Student: The target is a DNA-binding protein from Enterobacteriaceae: MLRQSDINQAFRESILRNSKGYQYLHTRDFVSSLVCRGIHLSYSEANRWIERYQSCFADKTPDHTENRLWILRNMGRVM

The starting antibody Fv, numbered sequentially along each chain, is: VH: QITLKESGPTLVKPTQTLTLTCTFSGFSPGTNVPQGSWIRQPPGKALEWLASILRDNDKYNNPSLKSRLTVTKDTSKNQVVLTMTNMDPVDTATYYCARVAITLNGKPLLNIWGQGTLVTVSS VL: DIQMTQSPSSLSTSVGDRVTITCRASQDISNFLAWYQQKPGKAPKLLIYAADNLESGVASRFSGSGSGTDFTFTISSLQPEDVATYFCQQYNNDLLTFGQGTKLEIK

This is the structural model for those sequences.
């Protein structure tokens, strides 16, 4: 049985941080984390899932490959 | 990388009970509940699915083998265990375990296989 | 249960040839059909899932098609390393079933 909570956990565990603390991931990292949890998604399916359920991440892929680069939006910052 | 390894006896006498263990490796401790299937292949013959154990202890057995099969799991050891009773020379085969991955449609896909272990049933 | 019938049972052809293997299900399985490659003495390897989706890391010369009951597996240009037995397998339900296999050899 496929559970949304398992996919959410795989997503959270695939998130990396750069030296400035910005959160990001590549689709490959998310798919790898899903495989560890017994879930099989293609890159296309994973990307559609991120678009639908993780709207706070933006697609910043330079070449629009299916191994996309997702970066957490810096929303709500006030100078 | 996730890998599976079958272990157990390679020679069994007729009427004895076979116990095989599949050990899952390559993931962080406590991050997975093993989901697995057992498949056998007699020498030179087709693959035959035996049993599966999924999340929440959902279990499925090949109806042609009736109640000879029991599949269990030990999450703390990342293991799936097959027990097959009343072994006979016709049960001589290579026994594989395979990892079940659940698709978006909720379907059980066998995406990673162990190397298999030959079990010979002979007097 | 759902029976899977493969054709041909064996096939001998030349490097560079196009190879076609068929698989028929005894009832509608939608597209929940996988193809496996099994080299001699080795475990099966998943090549194709959902009838026509290539598993990650699998060469692009492999492809699949079909839905419902009739499915086709194709190698566009046979390579020496493709000597193996190929199996279809339905996963439409939890009672998994395999085709009997197609043994592929090179002349």
């Amino acid at each position: 049985m496929l559970r949304q909570s398992d996919i959410n956990q795989a997503f959270r565990e695939s998130i990396l941080r750069n030296s400035k603390g910005y959160q990001y991931l590549h689709t490959r990292d998310f798919v790898s984390s899903l495989v560890c949890r017994g879930i099989h998604l293609s890159y296309s399916e994973a990307n559609r899932w991120i678009e639908r359920y993780q709207s706070c991440f933006a697609d910043k892929t330079p070449d629009h490959t299916e191994n996309r680069l997702w970066i957490l939006r810096n929303m709500g910052r006030v100078m | 990388q996730i890998t599976l390894k079958e272990s157990g006896p390679t020679l069994v006498k007729p009427t004895q009970t076979l116990t095989l263990t599949c050990t899952f490796s390559g993931f962080s401790p406590g991050t997975n509940v093993p989901q697995g299937s057992w498949i056998r292949q007699p020498p030179g013959k087709a693959l035959e699915w035996l049993a599966s154990i999924l999340r929440d202890n959902d279990k499925y057995n090949n109806p042609s083998l009736k109640s000879r099969l029991t599949v269990t799991k030990d999450t703390s050891k990342n293991q799936v265990v097959l027990t097959m009773t009343n072994m006979d020379p016709v049960d001589t085969a290579t026994y594989y375990c395979a990892r079940v991955a659940i698709t978006l449609n909720g379907k059980p896909l066998l995406n990673i296989w162990g190397q298999g272990t030959l079990v010979t049933v002979s007097s | 249960d759902i029976q899977m019938t493969q054709s041909p049972s064996s096939l001998s052809t030349s490097v560079g040839d196009r190879v076609t293997i068929t698989c028929r299900a005894s009832q509608d399985i939608s597209n929940f059909l996988a193809w496996y490659q099994q080299k001699p003495g080795k475990a099966p390897k998943l090549l194709i899932y959902a009838a026509d989706n290539l598993e990650s890391g699998v060469a692009s010369r492999f492809s699949g098609s079909g839905s419902g009951t009739d499915f086709t597996f194709t190698i566009s240009s046979l390579q020496p390393e493709d000597v193996a037995t190929y199996f279809c397998q339905q996963y439409n339900n939890d009672l998994l079933t395999f085709g009997q296999g197609t043994k592929l050899e090179i002349k």

Tutor: Every structure described here, and every gain, loss or lack of effect, is a computational estimate rather than a measurement.

Student: What does heavy-chain N32→Y/R99→N/I102→M/L109→S do?

Tutor: It ranks far worse than the starting design, which remains our reference. Originally, heavy-chain R99 hydrogen-bonds to the backbone of target V35 and C36, while heavy-chain I102 and L109 rest against target L2 and H40, respectively. Shortening R99 and L109 may remove those supports, but the variant has no reliable pose from which to read new contacts.

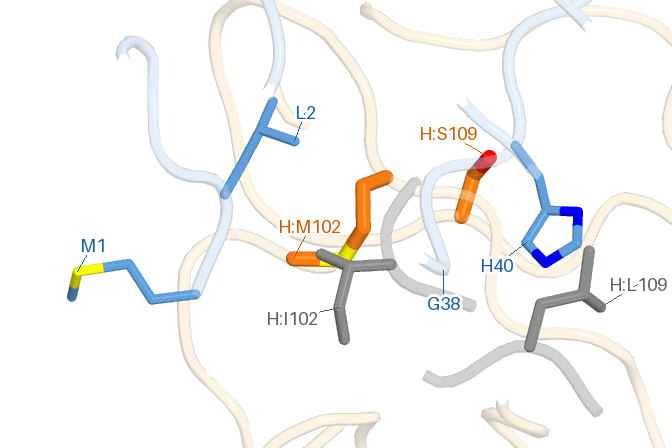
Heavy-chain I102→M/L109→S is shown with old side chains in gray, new ones in orange and target M1, L2, G38 and H40 in blue. The close-ups each come from a single predicted structure, whose polar contacts are dashed; a bond that most other predictions lack is treated as absent in the text.

Student: And heavy-chain I102→V/L104→H with light-chain Y49→N?

Tutor: Predicted binding is much weaker. In the reference, heavy-chain L104 lies against target L41 and E45, and light-chain Y49 against target H40. Smaller or more polar replacements could erode this packing, though their placement is uncertain.

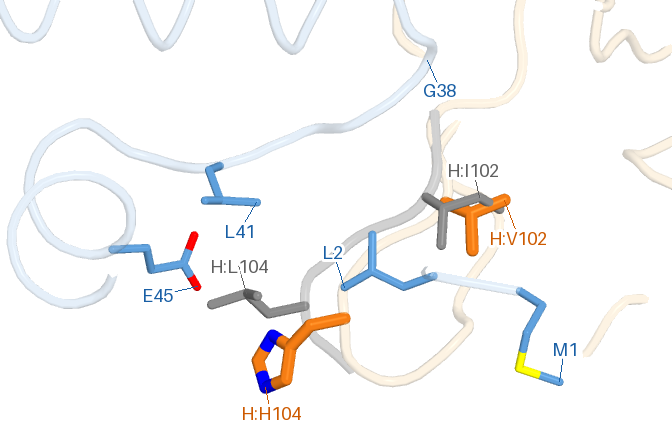
Heavy-chain I102→V/L104→H is overlaid on the reference pose near target L2, L41 and E45.

Student: What about heavy-chain N32→S/A101→L/T103→Y/L104→Y?

Tutor: The calculation strongly disfavors it and finds no convincing complex. The small heavy-chain A101 normally fits against target H40, so enlarging it and its CDR-H3 neighbors may crowd the interface.

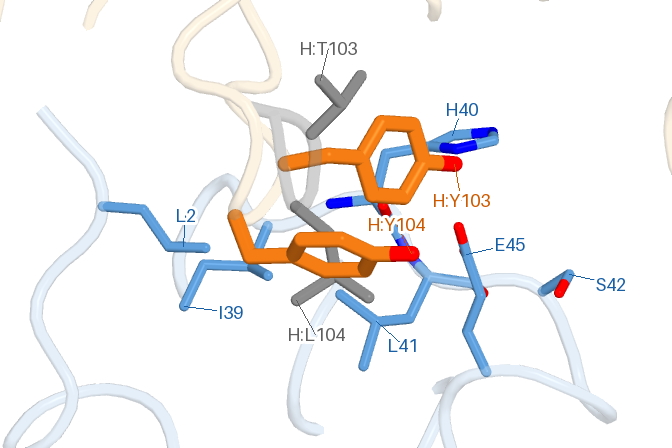
Heavy-chain T103→Y/L104→Y is superimposed on the reference pose beside target L2, H40, L41 and E45.

Student: How does heavy-chain N111→R with light-chain Y49→F/E55→K fare?

Tutor: It ranks far worse. Light-chain E55 hydrogen-bonds to target H40 in the reference, and lysine cannot accept a hydrogen bond as glutamate does. Added positive charge may also suit that histidine poorly, but no dependable pose confirms this.

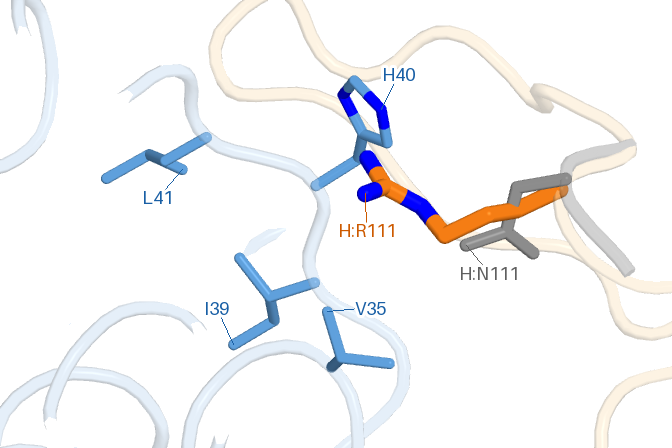
Heavy-chain N111→R is laid onto the reference pose near target V35 and H40.

Student: What happens with heavy-chain L109→V and light-chain Y49→R?

Tutor: The pair is predicted to be highly deleterious. Both original residues press against target H40. The new contacts are unknown, but a shorter aliphatic group and a flexible cation may cradle its ring less well.

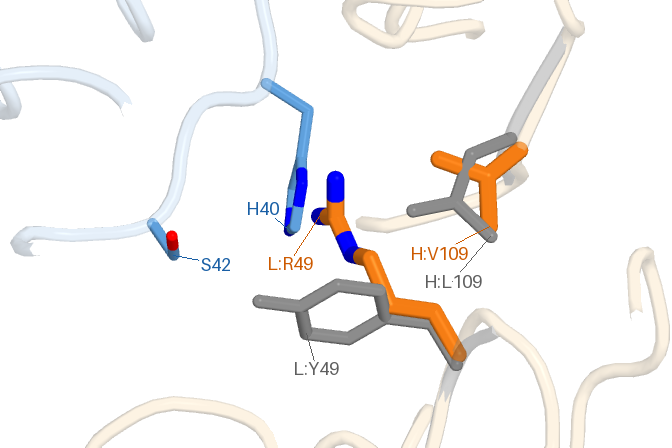
Heavy-chain L109→V and light-chain Y49→R are overlaid on the reference pose by target H40 and S42.

Student: And heavy-chain T31→E/A101→T?

Tutor: Predicted binding is far weaker, with no clear docking arrangement. Heavy-chain T31 originally touches target R37, so glutamate might seem a natural partner. Either it fits poorly or the branched threonine at heavy-chain 101 crowds target H40; these possibilities cannot be separated here.

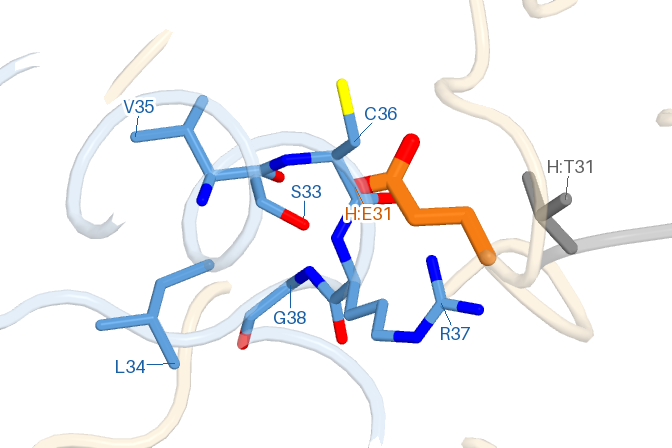
Heavy-chain T31→E is placed on the reference pose beside target C36 and R37.

Student: What about heavy-chain N32→Y/L109→Y?

Tutor: This ranks much worse. In the reference, heavy-chain N32 only grazes target C36, and heavy-chain L109 sits against target H40. One or both sites may lack room for a ring, although the variant cannot be placed reliably.

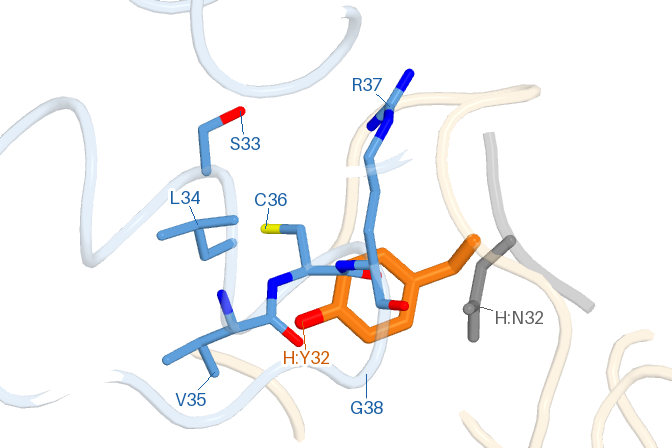
Heavy-chain N32→Y is superimposed on the reference pose near target V35, C36 and R37.

Student: How about heavy-chain V100→A/L109→I with light-chain Y49→R/E55→R?

Tutor: It is heavily disfavored by the calculation. Heavy-chain L109 and light-chain Y49 and E55 all meet target H40 in the reference. Trading a ring and an acid for arginines plausibly disrupts that site, but the resulting geometry is unresolved.

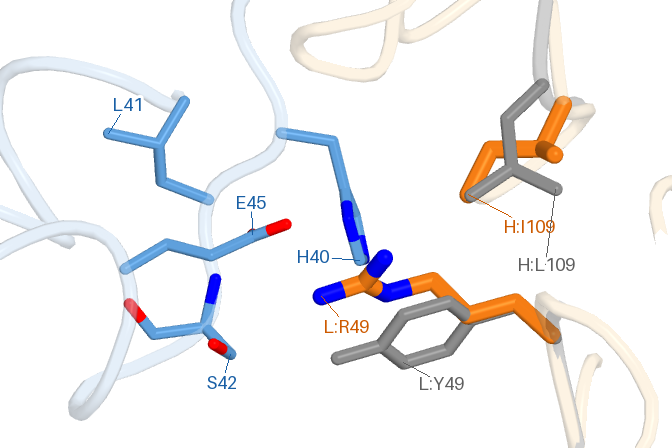
Heavy-chain L109→I and light-chain Y49→R are laid onto the reference pose near target H40, L41, S42 and E45.

Student: And heavy-chain T103→L/L104→N/I112→L with light-chain Y49→Q?

Tutor: It ranks far worse, so the starting design is still the reference. Polar amides replace the heavy-chain leucine against target L41 and the light-chain ring against target H40. Lost packing is a reasonable guess, without a trustworthy pose to check.

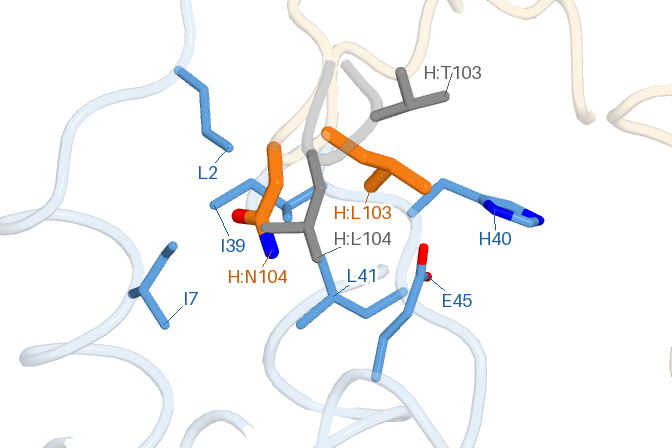
Heavy-chain T103→L/L104→N is overlaid on the reference pose by target L2, H40, L41 and E45.

Student: What does heavy-chain P29→S/T31→N/G106→D with light-chain N53→R do?

Tutor: It ranks better and becomes the reference. Heavy-chain N31 keeps the contact with target R37, and its amide adds a hydrogen bond to target E13. Where glycine had no stable contact, heavy-chain D106 lies against target M1 and L2 and hydrogen-bonds to the L2 backbone. Heavy-chain S29 now brushes target C36, and heavy-chain V33 gains a backbone-to-backbone hydrogen bond with that cysteine.

Light-chain R53, however, approaches the similarly charged target R48. The added hydrogen bonds may outweigh that repulsion, but no single substitution can take the credit.

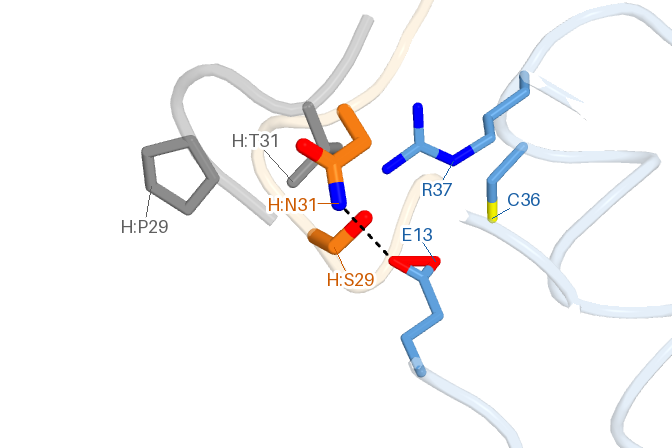
Heavy-chain P29→S/T31→N is shown with target E13, C36 and R37.

Student: From there, what about heavy-chain N31→H/D56→Q/N111→Q with light-chain Y49→T?

Tutor: Predicted binding is weaker. Heavy-chain H31 still meets target R37 but lacks the hydrogen bond to target E13, and neutralizing heavy-chain D56 removes its salt bridge to target R3. Heavy-chain 111 shifts from target H40 to V35, while light-chain T49 hardly reaches that histidine. Heavy-chain F27 and V33 also lose their hold on the target's C36–R37 stretch. These losses probably add up, and the reference stays.

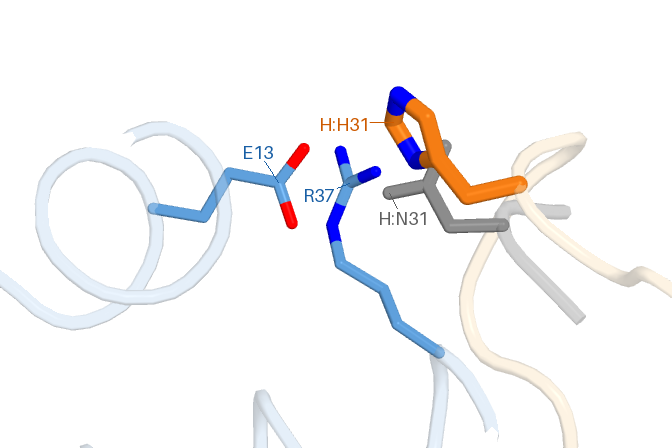
Heavy-chain N31→H is shown beside target E13 and R37.

Student: And heavy-chain N111→Y with light-chain N31→K?

Tutor: The calculation favors this pair, and both carry forward. Heavy-chain N111 rests against target H40, whereas the larger tyrosine spans target V35 and H40, a nonpolar side chain and a ring that both suit an aromatic partner. Light-chain K31 makes no lasting target contact, and heavy-chain R55 loses its packing against target R3. Tyrosine is the likelier contributor, though it is not tested alone.

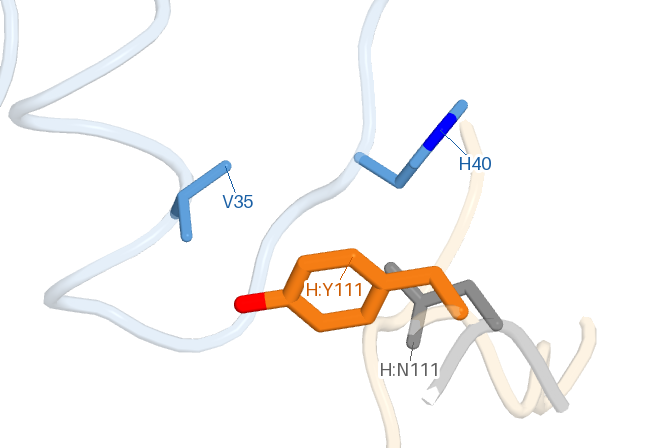
Heavy-chain N111→Y is shown with target V35 and H40.

Student: What happens with heavy-chain G30→R/N32→Q/P34→I?

Tutor: It is predicted to be beneficial and becomes the reference. The contacts do not explain why: heavy-chain 30 and 34 have no steady target partner before or after, and heavy-chain Q32 skims target C36 just as asparagine does. Replacing glycine and proline might change the preferred shape of CDR-H1.

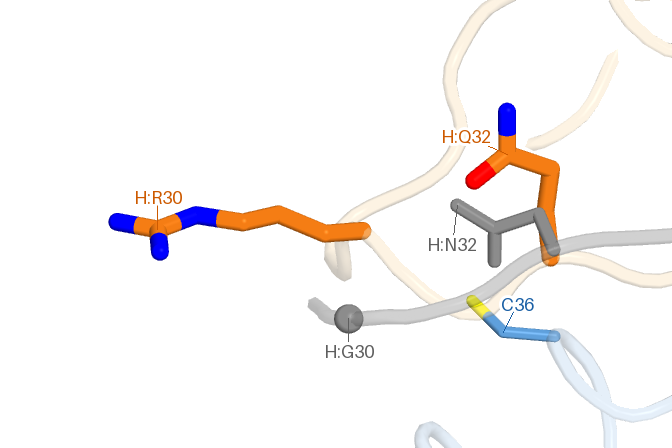
Heavy-chain G30→R/N32→Q is shown near target C36.

Student: How does heavy-chain Q32→D/V33→I fare?

Tutor: It ranks worse and is dropped, with no clear cause in the contacts. Heavy-chain D32 still grazes target C36, and heavy-chain I33 retains both the backbone hydrogen bond to that residue and the packing against target R37.

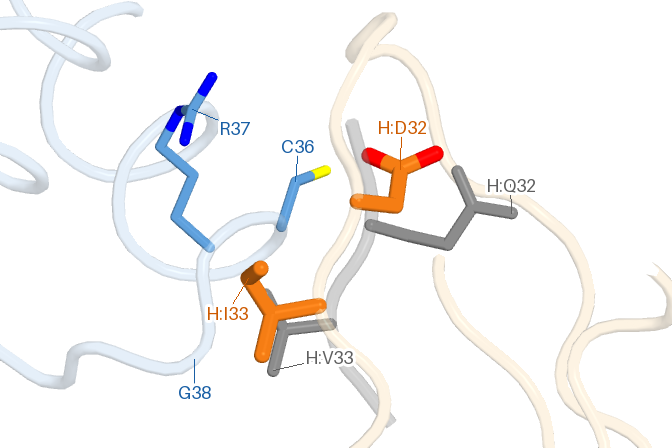
Heavy-chain Q32→D/V33→I is shown beside target C36, R37 and G38.

Student: What about heavy-chain V33→W/R55→K/L104→H/D106→V?

Tutor: Predicted binding is much weaker, and no credible pose emerges. In the reference, heavy-chain V33 sits against target R37, where tryptophan may be too bulky. The other substitutions put at risk the salt bridge to target D6, the packing against target L41 and the hydrogen bond to target L2.

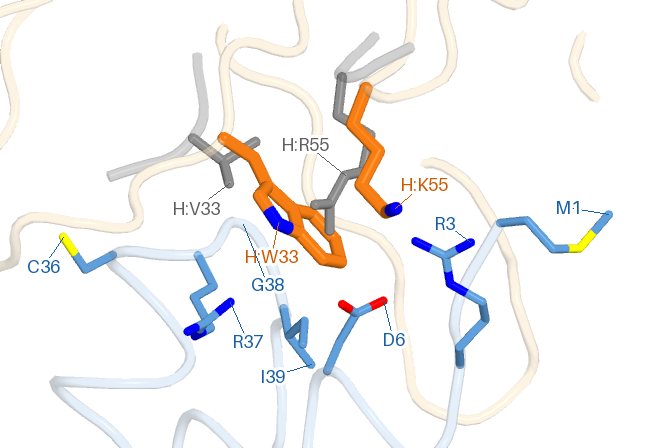
Heavy-chain V33→W/R55→K is shown with target R3, D6, C36 and R37.

Student: And heavy-chain F27→I/D106→F?

Tutor: That ranks far worse. Heavy-chain I27 scarcely reaches target C36, which the phenylalanine ring covers. Heavy-chain F106 still touches target L2 but loses the hydrogen bond to its backbone and the contact with target M1. Heavy-chain I102 also stops packing against target L2. This suggests that hydrophobic bulk is no substitute for a hydrogen-bond acceptor here, although either substitution could dominate.

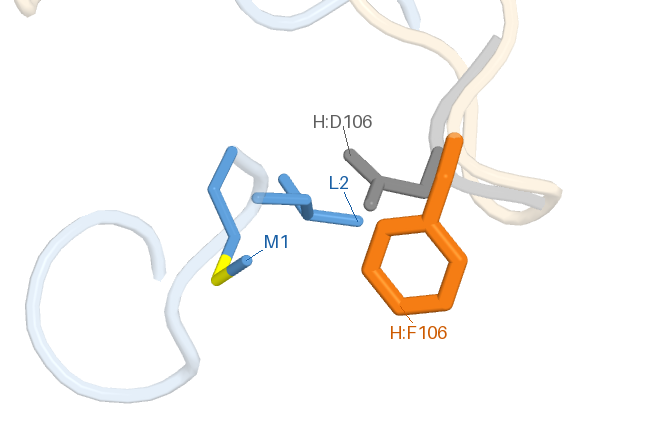
Heavy-chain D106→F is shown beside target M1 and L2.

Student: What does heavy-chain R55→W/L104→K with light-chain Y49→N do?

Tutor: It is predicted to be strongly deleterious, leaving the reference unchanged. Tryptophan cannot reproduce the salt bridge from heavy-chain R55 to target D6, and asparagine removes the ring against target H40. Lysine might pair with target E45, but there is no reliable pose to show it.

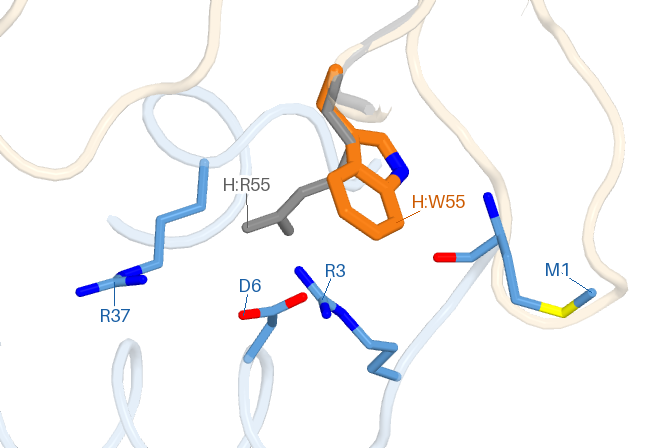
Heavy-chain R55→W is overlaid on the reference pose near target R3, D6 and R37.

Student: Which design ranks best overall?

Tutor: The one carrying heavy-chain P29→S/G30→R/T31→N/N32→Q/P34→I/G106→D/N111→Y and light-chain N31→K/N53→R. It ranks far better than the start, and its interface is predicted with moderate confidence.

Its sequence is: VH: QITLKESGPTLVKPTQTLTLTCTFSGFSSRNQVIQGSWIRQPPGKALEWLASILRDNDKYNNPSLKSRLTVTKDTSKNQVVLTMTNMDPVDTATYYCARVAITLNDKPLLYIWGQGTLVTVSS VL: DIQMTQSPSSLSTSVGDRVTITCRASQDISKFLAWYQQKPGKAPKLLIYAADRLESGVASRFSGSGSGTDFTFTISSLQPEDVATYFCQQYNNDLLTFGQGTKLEIK

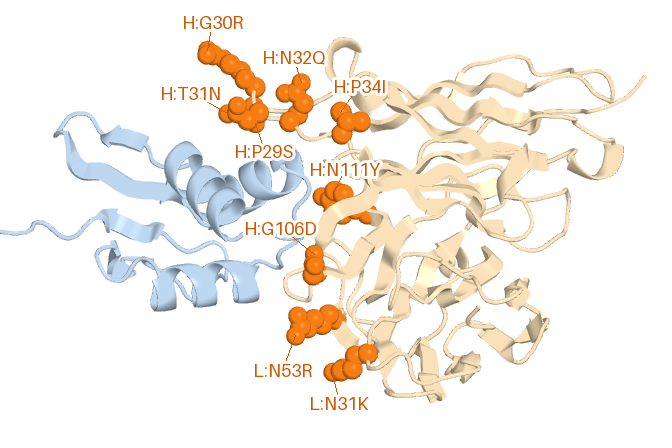
The whole final complex is shown with the target in pale blue, the binder in pale orange and side chains that differ from the start as orange spheres.

Student: So what does this target want from a binder?

Tutor: The predictions favor hydrogen bonds to the target's backbone between V35 and H40, supplied by heavy-chain Q35 and R99 and the backbones of heavy-chain V33 and I102. Around target H40, they favor a small heavy-chain A101, aliphatic L109 and aromatic Y111, together with the light-chain Y49 ring and E55 carboxylate. Heavy-chain F27 and L104 add nonpolar packing against target C36 and L41. The preferred polar partners are heavy-chain N31 for target E13, heavy-chain D106 for the target L2 backbone, and heavy-chain R55 and D56 for target D6 and R3.

They disfavor variants that put positive charges around target H40, enlarge heavy-chain A101 or V33, replace heavy-chain L104 with polar or aromatic residues, or remove those polar partners. Because every variant combines substitutions, these are predicted preferences of groups of changes, and each position's share remains an inference.